# Mutations in a helical minibinder against an NlpC/P60 family protein

A loop tyrosine marked the site examined here, lying among histidines, serines and further tyrosines on an NlpC/P60 family protein from Nocardiopsaceae. The target sequence may represent one domain of that protein, and the binder was a 69-residue miniprotein. All structures and binding outcomes described here came from a structure prediction model, and none was measured.

Target sequence: MCAALSVAGLGGAAPAAAAQAKATKAVDFAKAQLGKPYRYGGNGPSSYDCSGLVKRSYRSAGVSLSRTTQAQYRQGRSVARSHLRPGDLVFFYRGPSHVGMYVGGGKMVHAPSSGKRIKVERMAGHYNGSMVGARRVA

Starting binder sequence: QSLEERLEGKKRELNIMTDMLFAVIRDPELSPRQKRRLVRRLIREIRRLIREIRRLRILIIRERRRNNQ

A model of the two together, with the target as the first chain:
């Protein structure tokens, strides 16, 4: 945290750098979970559901998120798809009922569904028509 | 978005709703009233998705027949 660098009341560079560091830490945590199984209600460390992975990842960065996908969709600031940055949350389907974490390059890390493992996927194909929004929480 | 991409998206959404239905049924922290409400809502969504999947499969068959003429 660069509290001393935010001196002069300028909320720009120092808070933005701290926010980016938190997003980076969350992405790193989520990537460290690759290959772990999906489990409904999973909060880690051995298994996760989609919103549990996101919540636990941001907890490692000191950011508190709600447990459910729907509540996470109401946190932070809305982000247009063309302005996604690593760490942004991306939401899919009616409800929304699924969430992932953007990692750059058109890709997300997520816990997909029962019988699958945490993975990085391109947000292409069927995801293009299913995405309902994105949130920046850091 | 192709019909095949739309179908894949609906199938993934159905898997998610099915996971949620099983989880609600087995959740010991939910009251019977809460379970009934959630199960009813999830069944409605699952039925909608099944109908959409069936429709998309028909449309894909029709599209392939036109493309093969």
């Amino acid at each position: 945290m660069c509290a001393a660098l935010s001196v002069a009341g300028l909320g720009g560079a120092a808070p933005a750098a701290a926010a980016q560091a938190k997003a980076t830490k969350a992405v790193d945590f989520a990537k460290a979970q690759l290959g772990k199984p999906y489990r409904y209600g999973g909060n880690g460390p051995s298994s996760y559901d989609c919103s549990g992975l996101v919540k636990r990842s941001y907890r490692s960065a000191g950011v508190s998120l709600s447990r459910t996908t729907q509540a996470q969709y109401r946190q932070g600031r809305s982000v247009a798809r063309s302005h996604l940055r690593p760490g942004d949350l991306v939401f899919f389907y009616r409800g929304p009922s699924h969430v992932g974490m953007y990692v750059g390059g058109g890709k997300m890390v997520h816990a997909p569904s029962s019988g699958k493992r945490i993975k990085v996927e391109r947000m292409a194909g069927h995801y293009n028509g299913s995405m309902v929004g994105a949130r920046r929480v850091a | 978005q192709s019909l095949e991409e739309r179908l894949e998206g609906k199938k993934r959404e159905l898997n998610i709703m099915t996971d949620m239905l099983f989880a609600v049924i087995r959740d010991p922290e939910l009251s019977p009233r809460q379970k009934r409400r959630l199960v009813r809502r999830l069944i409605r969504e699952i039925r909608r998705l099944i109908r959409e999947i069936r429709r998309l499969r028909i449309l894909i068959i029709r599209e392939r027949r036109r493309n093969n003429q």

The binder's first helix lay along the site, running from target G125 and H126, past Y93 and H98, to S114 and Y40. R48, on its second helix, rested against target R94. Each step mutated the binder and was compared with the baseline, the best design up to that point.

## Step 1: R12->M/I16->P

Both mutations fell in the first helix. R12 formed a salt bridge with target E121, hydrogen-bonded to H126 and Y127, and lay near the like-charged K116, while I16 rested on target Y93 and H98. Computed binding went down, and the variant could not be placed reliably. Proline may have disrupted the helix, and methionine could not reproduce arginine's polar contacts, but the two effects were not separated.

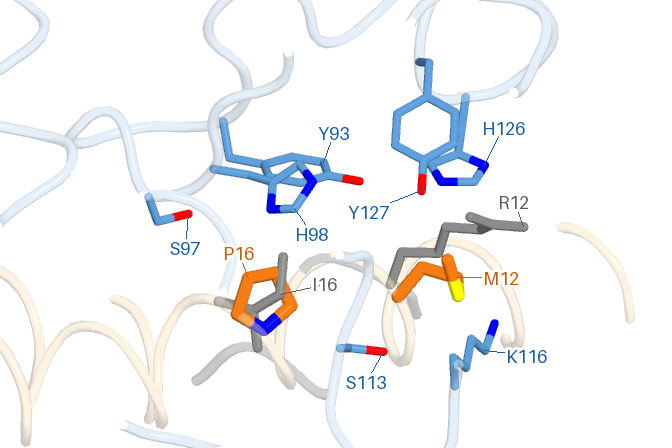
R12->M/I16->P near target Y93, H98, H126 and Y127, with old side chains in gray, new ones in orange and target residues in blue. Only one of the repeated predictions is pictured each time, with dashes for its possible hydrogen bonds; some don't hold up in repeat predictions, and the text doesn't count them.

## Step 2: E45->G

E45, in the second helix, only grazed target R94. Computed binding was essentially unchanged, and the baseline stayed. G45 made no persistent target contact, suggesting that the glutamate had contributed little despite its opposite charge to R94.

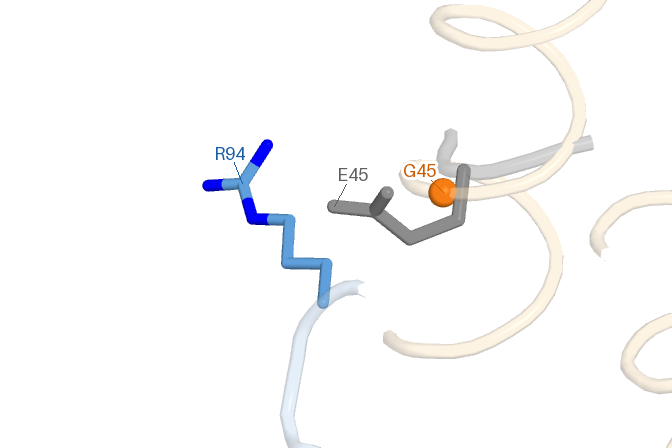
E45->G beside target R94.

## Step 3: G9->K

G9, in the first helix, lightly touched target Y93, H126 and S130. The lysine variant was disfavored by the calculation and had no dependable binding mode. A long side chain probably lacked room where the helix passed so close to the target.

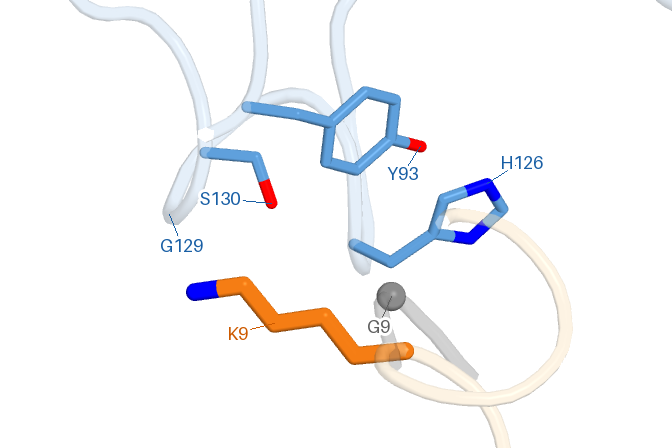
G9->K with target Y93, H126, G129 and S130.

## Step 4: I16->Q

This step changed only I16, the hydrophobic residue lying against target Y93 and H98. The variant was expected to be a weaker binder, and its position on the target became uncertain. A flexible, polar amide was presumably a poor substitute for isoleucine against these rings.

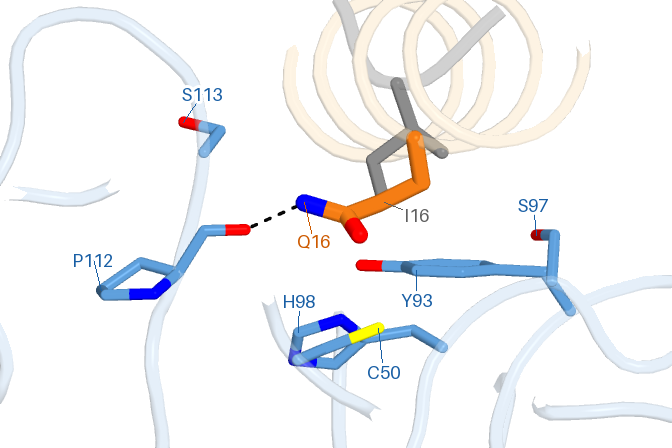
I16->Q among target Y93, S97, H98 and P112.

## Step 5: R41->Y

R41 sat in the second helix without a lasting target contact. The calculation showed no clear preference, so the mutation was not kept. Y41 also stayed clear of the target, and a hydrogen bond that appeared between binder E13 and the target R94 backbone brought no evident benefit.

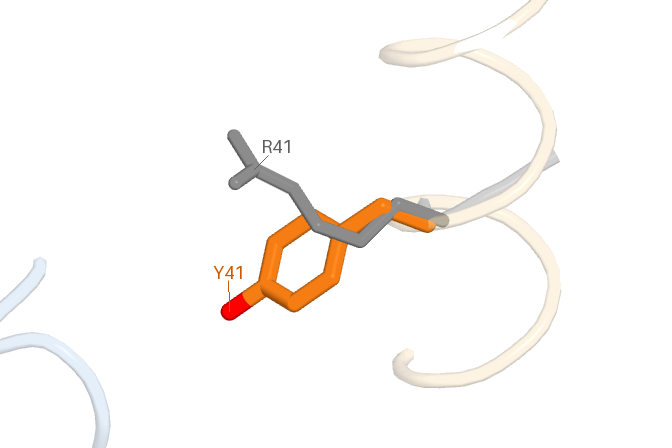
R41->Y, with no target residue close enough to be drawn.

## Step 6: D19->N

D19, farther along the first helix, lay against target S114 and hydrogen-bonded to its backbone. With asparagine, computed binding fell and no convincing pose emerged. The two side chains are nearly the same size, so the loss probably reflected chemistry: a charged carboxylate accepts a hydrogen bond from a backbone NH more strongly than a neutral amide does.

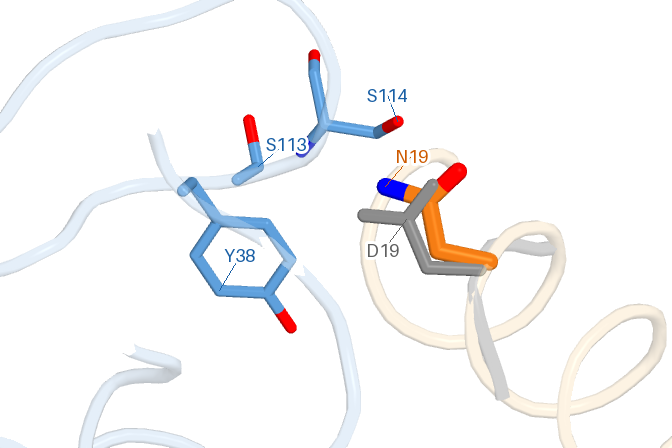
D19->N, laid onto the earlier design's pose, near target Y38, S113 and S114.

## Step 7: E5->K

E5, near the start of the first helix, rested on target G125. The charge reversal was disfavored by the calculation, leaving the complex poorly defined. No salt bridge had been lost, so the contacts offered little explanation, although acidic residues generally suit the amino-terminal end of a helix better than basic ones.

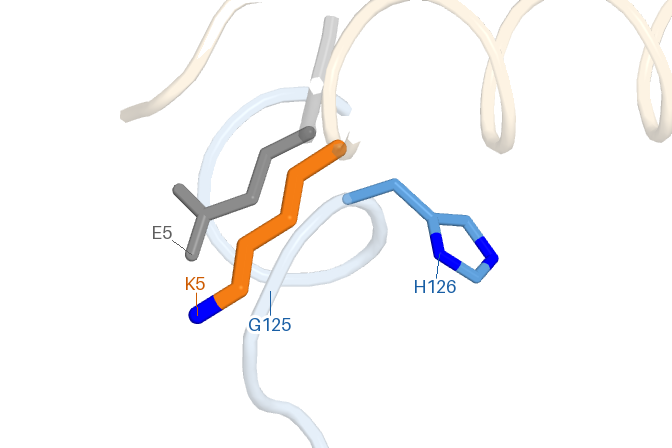
E5->K beside target G125 and H126.

## Step 8: R12->H

Here R12 was mutated alone, from a position where it paired with target E121, bonded to H126 and Y127, and approached K116. The variant was expected to be a stronger binder and became the baseline. H12 nestled against target Y93, H98 and Y127, with hydrogen bonds to Y93 and the P112 backbone. A compact ring able to donate and accept hydrogen bonds apparently suited this aromatic pocket well enough to outweigh the lost salt bridge. Removing a positive charge near K116 may also have helped.

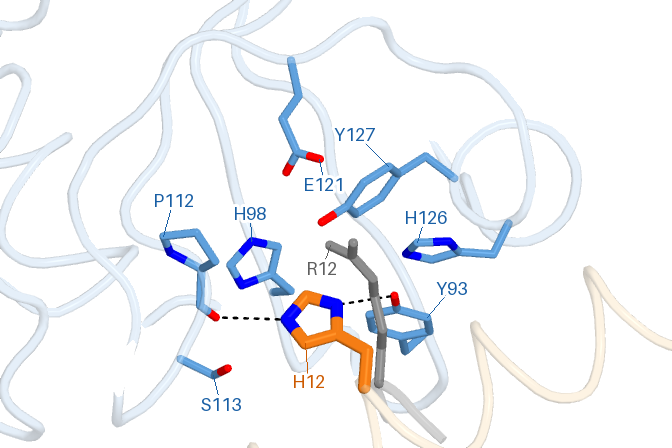
R12->H with target Y93, H98, P112, E121, H126 and Y127.

## Step 9: E13->D

In the new baseline, binder E13 lay on target Y93 and hydrogen-bonded to the R94 backbone. Shortening it lowered computed binding, and no reliable pose remained. Because the charge was retained, the likely causes were reduced reach toward the target loop and aspartate's lower helix propensity.

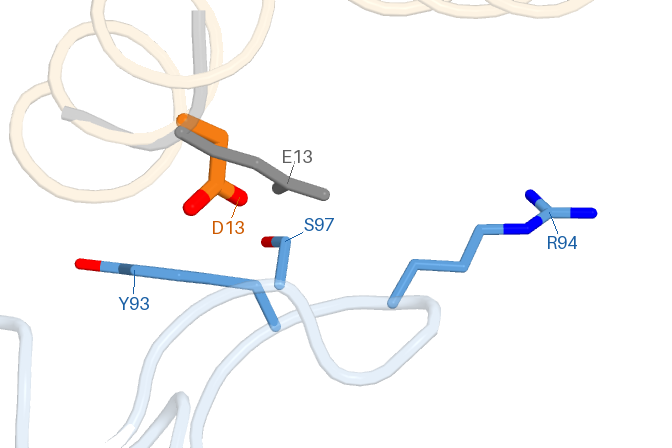
E13->D, laid onto the earlier design's pose, near target Y93, R94 and S97.

## Step 10: H12->L/A23->Y

H12 occupied the pocket formed by target Y93, H98, P112 and Y127, and A23, later in the same helix, touched target Y40. The double mutant was strongly disfavored by the calculation and could not be positioned with confidence. Leucine could not make histidine's hydrogen bonds, and tyrosine may have crowded Y40. Either or both could have been responsible.

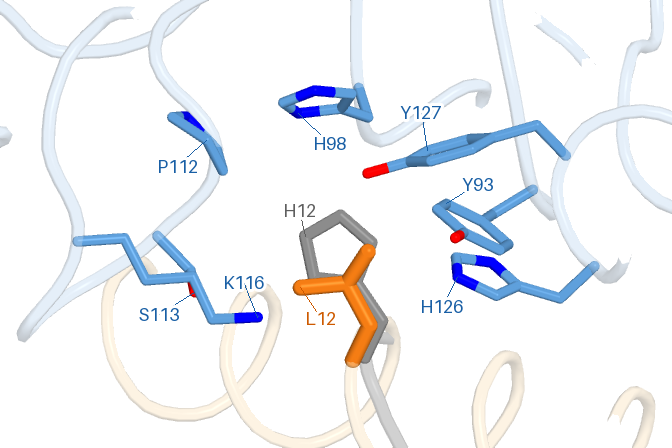
H12->L with target Y93, H98, P112 and Y127.

## Step 11: E5->D/N15->T

Binder E5 lay on target G125, while N15, in the middle of the first helix, only brushed target S113. Computed binding went up, and both mutations were carried forward. D5 kept the contact with G125 and the negative charge, and T15 settled more fully against S113. Threonine's branched side chain may have fitted that loop more closely, but the gain could not be assigned to either mutation.

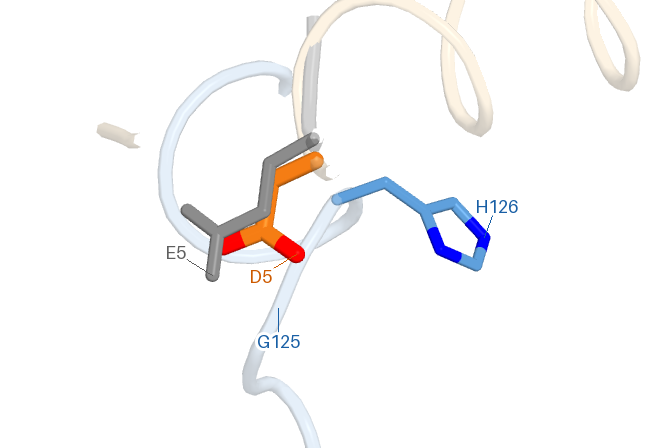
E5->D beside target G125 and H126.

## Step 12: H12->E

Glutamate replaced H12, which contacted the rings of target Y93, H98 and Y127 and bonded to Y93 and the P112 backbone. The result was expected to be a weaker binder. E12 still touched Y93 and gained a hydrogen bond to target S113 and a salt bridge with K116, but it lost histidine's other contacts. As with arginine, an ion pair seemed to be worth less than filling the pocket.

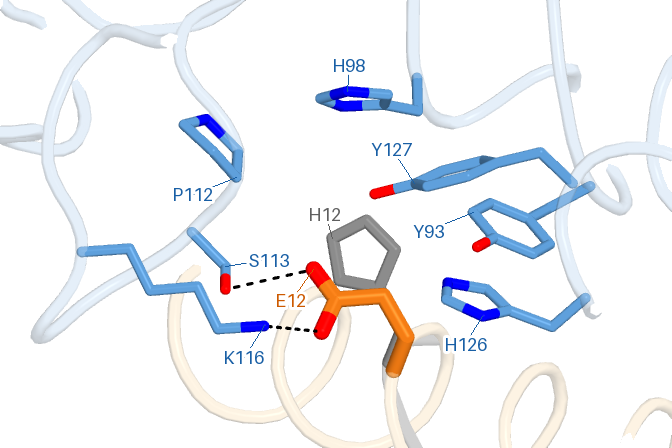
H12->E with target Y93, H98, S113, K116 and Y127.

## Step 13: D5->G/I16->V

D5 contacted target G125, and I16 lay against target Y93 and H98. Computed binding dropped sharply. G5 only skimmed target H126, V16 touched S97 in place of the two rings, and binder Q1 lost its hydrogen bond to the H126 backbone. Glycine may have loosened the start of the helix while valine left a gap at its middle, though this step could not apportion the loss.

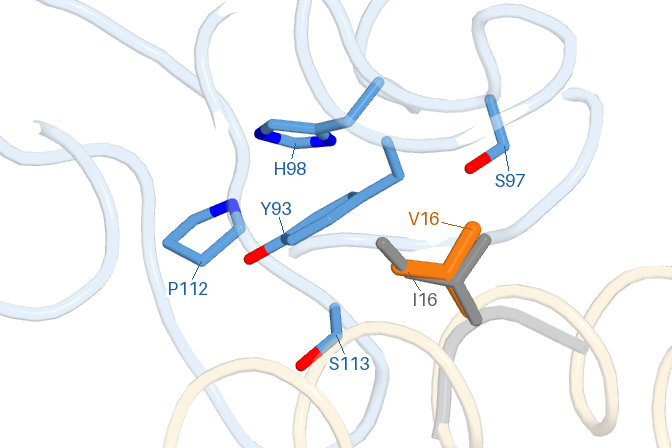
I16->V near target Y93, S97 and H98.

## Step 14: A23->G

A23 rested its methyl group on target Y40. The glycine variant was favored by the calculation and became the baseline. G23 itself hardly touched Y40, but binder M20 gained a contact with target S97. Removing the methyl group may have let the helix settle closer, offsetting the usual cost of a helical glycine.

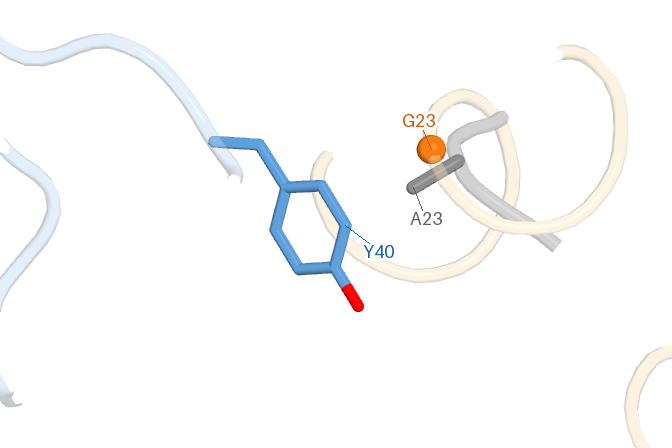
A23->G beside target Y40.

## Step 15: I16->V

Valine was next introduced alone at position 16, where isoleucine now touched target Y93, S97 and H98. This variant was expected to be a much weaker binder. V16 retained only the S97 contact, suggesting that a side chain one carbon shorter could not reach the rings. This mutation could therefore have accounted for much of the loss in step 13.

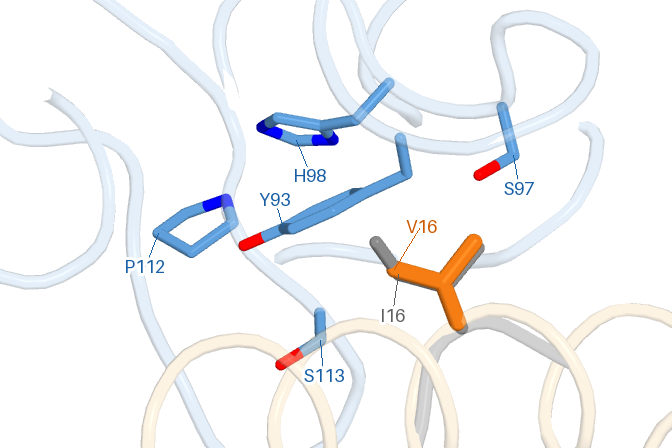
I16->V with target Y93, S97, H98 and P112.

## Step 16: E13->Q/D19->L

Binder E13 lay on target Y93, and D19 hydrogen-bonded to both the side chain and backbone of target S114. Computed binding fell steeply, and the variant had no well-defined pose. Leucine could form neither hydrogen bond, a plausible cause given the earlier result with asparagine, but the contribution of neutralizing E13 remained unknown.

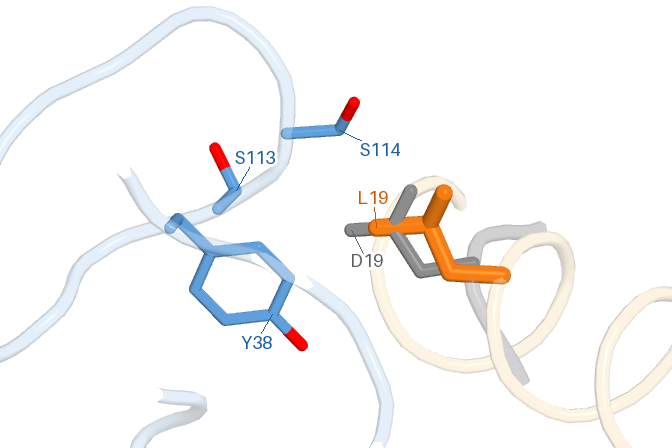
D19->L near target Y38, S113 and S114.

## Step 17: D5->S/I16->T

Hydroxyl-bearing residues replaced D5, which touched target G125, and I16, which touched target Y93, S97 and H98. The calculation heavily disfavored the pair. S5 hydrogen-bonded to the target H126 backbone, while T16 bonded to S97 and still touched H98 but no longer Y93. Elsewhere, binder M17 reached target S97, D19 bonded to Y38 but sat less closely on S114, and M20 left Y40. The new hydrogen bonds apparently did not compensate for the altered packing, although neither mutation was tested alone.

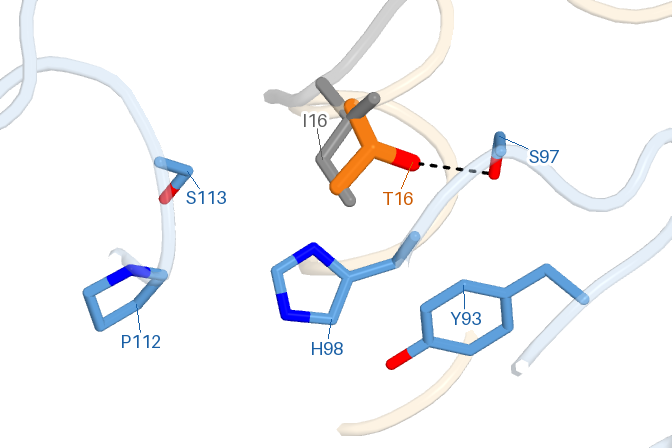
I16->T near target Y93, S97 and H98.

## Step 18: E8->Q

E8, in the first helix, rested against target H126. Computed binding stayed about level, and the baseline was retained. Q8 made the same contact, suggesting that charge mattered little here. Binder M20 lost its contact with target S97 at no evident cost, so that contact alone was unlikely to explain step 14.

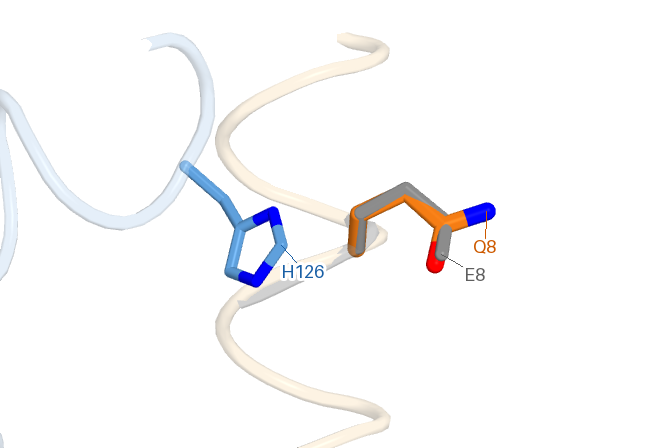
E8->Q beside target H126.

## Step 19: G9->T

G9 made only glancing contact with target Y93 and H126. The threonine variant was expected to be a far weaker binder. T9 pressed against Y93 and hydrogen-bonded to the H126 backbone, while binder D5 gained a contact with H126 and M20 lost its contact with S97. Taken with the lysine result, this suggested that added bulk disturbed the seating of the helix even when it created contacts.

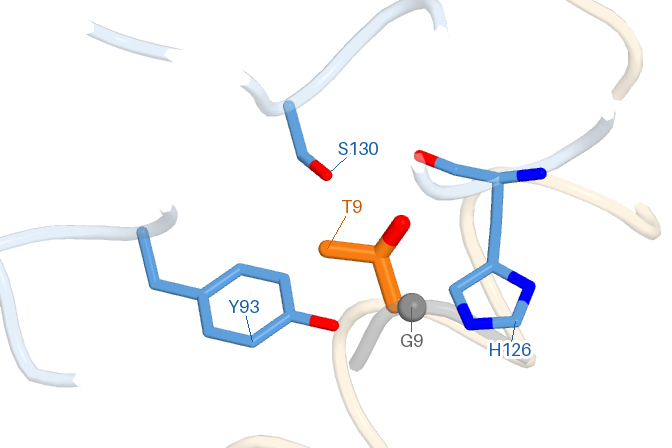
G9->T with target Y93, H126 and S130.

## The final design and what the target favored

The best design was the baseline reached in step 14, carrying E5->D/R12->H/N15->T/A23->G. It was expected to be a much stronger binder than the starting design, and its interface was predicted with confidence.

Final binder sequence: QSLEDRLEGKKHELTIMTDMLFGVIRDPELSPRQKRRLVRRLIREIRRLIREIRRLRILIIRERRRNNQ

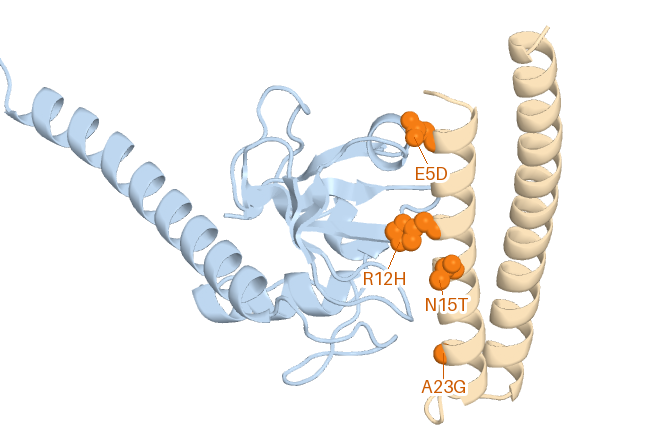
The whole final complex, with the target in pale blue, the binder in pale orange and side chains that differ from the start as orange spheres.

The predictions favored a closely seated first helix anchored by binder positions 12, 16 and 19. Histidine was preferred at 12, where it fitted among target Y93, H98 and Y127 and hydrogen-bonded to Y93 and the P112 backbone. Position 16 called for isoleucine's hydrophobic reach across Y93, S97 and H98, and position 19 for an aspartate to bond with S114.

Around these anchors, the calculations favored glycine at binder positions 9 and 23, where space appeared limited, and glutamate over aspartate at 13. D5 and T15 were favored as a pair. Binder Q1, M20 and R48 also touched the target but were never varied, while the substitutions tried at 8, 41 and 45 made little difference.

The predictions argued against bulk at 9, lysine at 5, shorter or polar residues at 16, and loss of the carboxylate at 19. They also disfavored trading the histidine's fit at 12 for a salt bridge: at this site, new polar contacts did not appear to make up for poorer packing against the target's aromatic rings.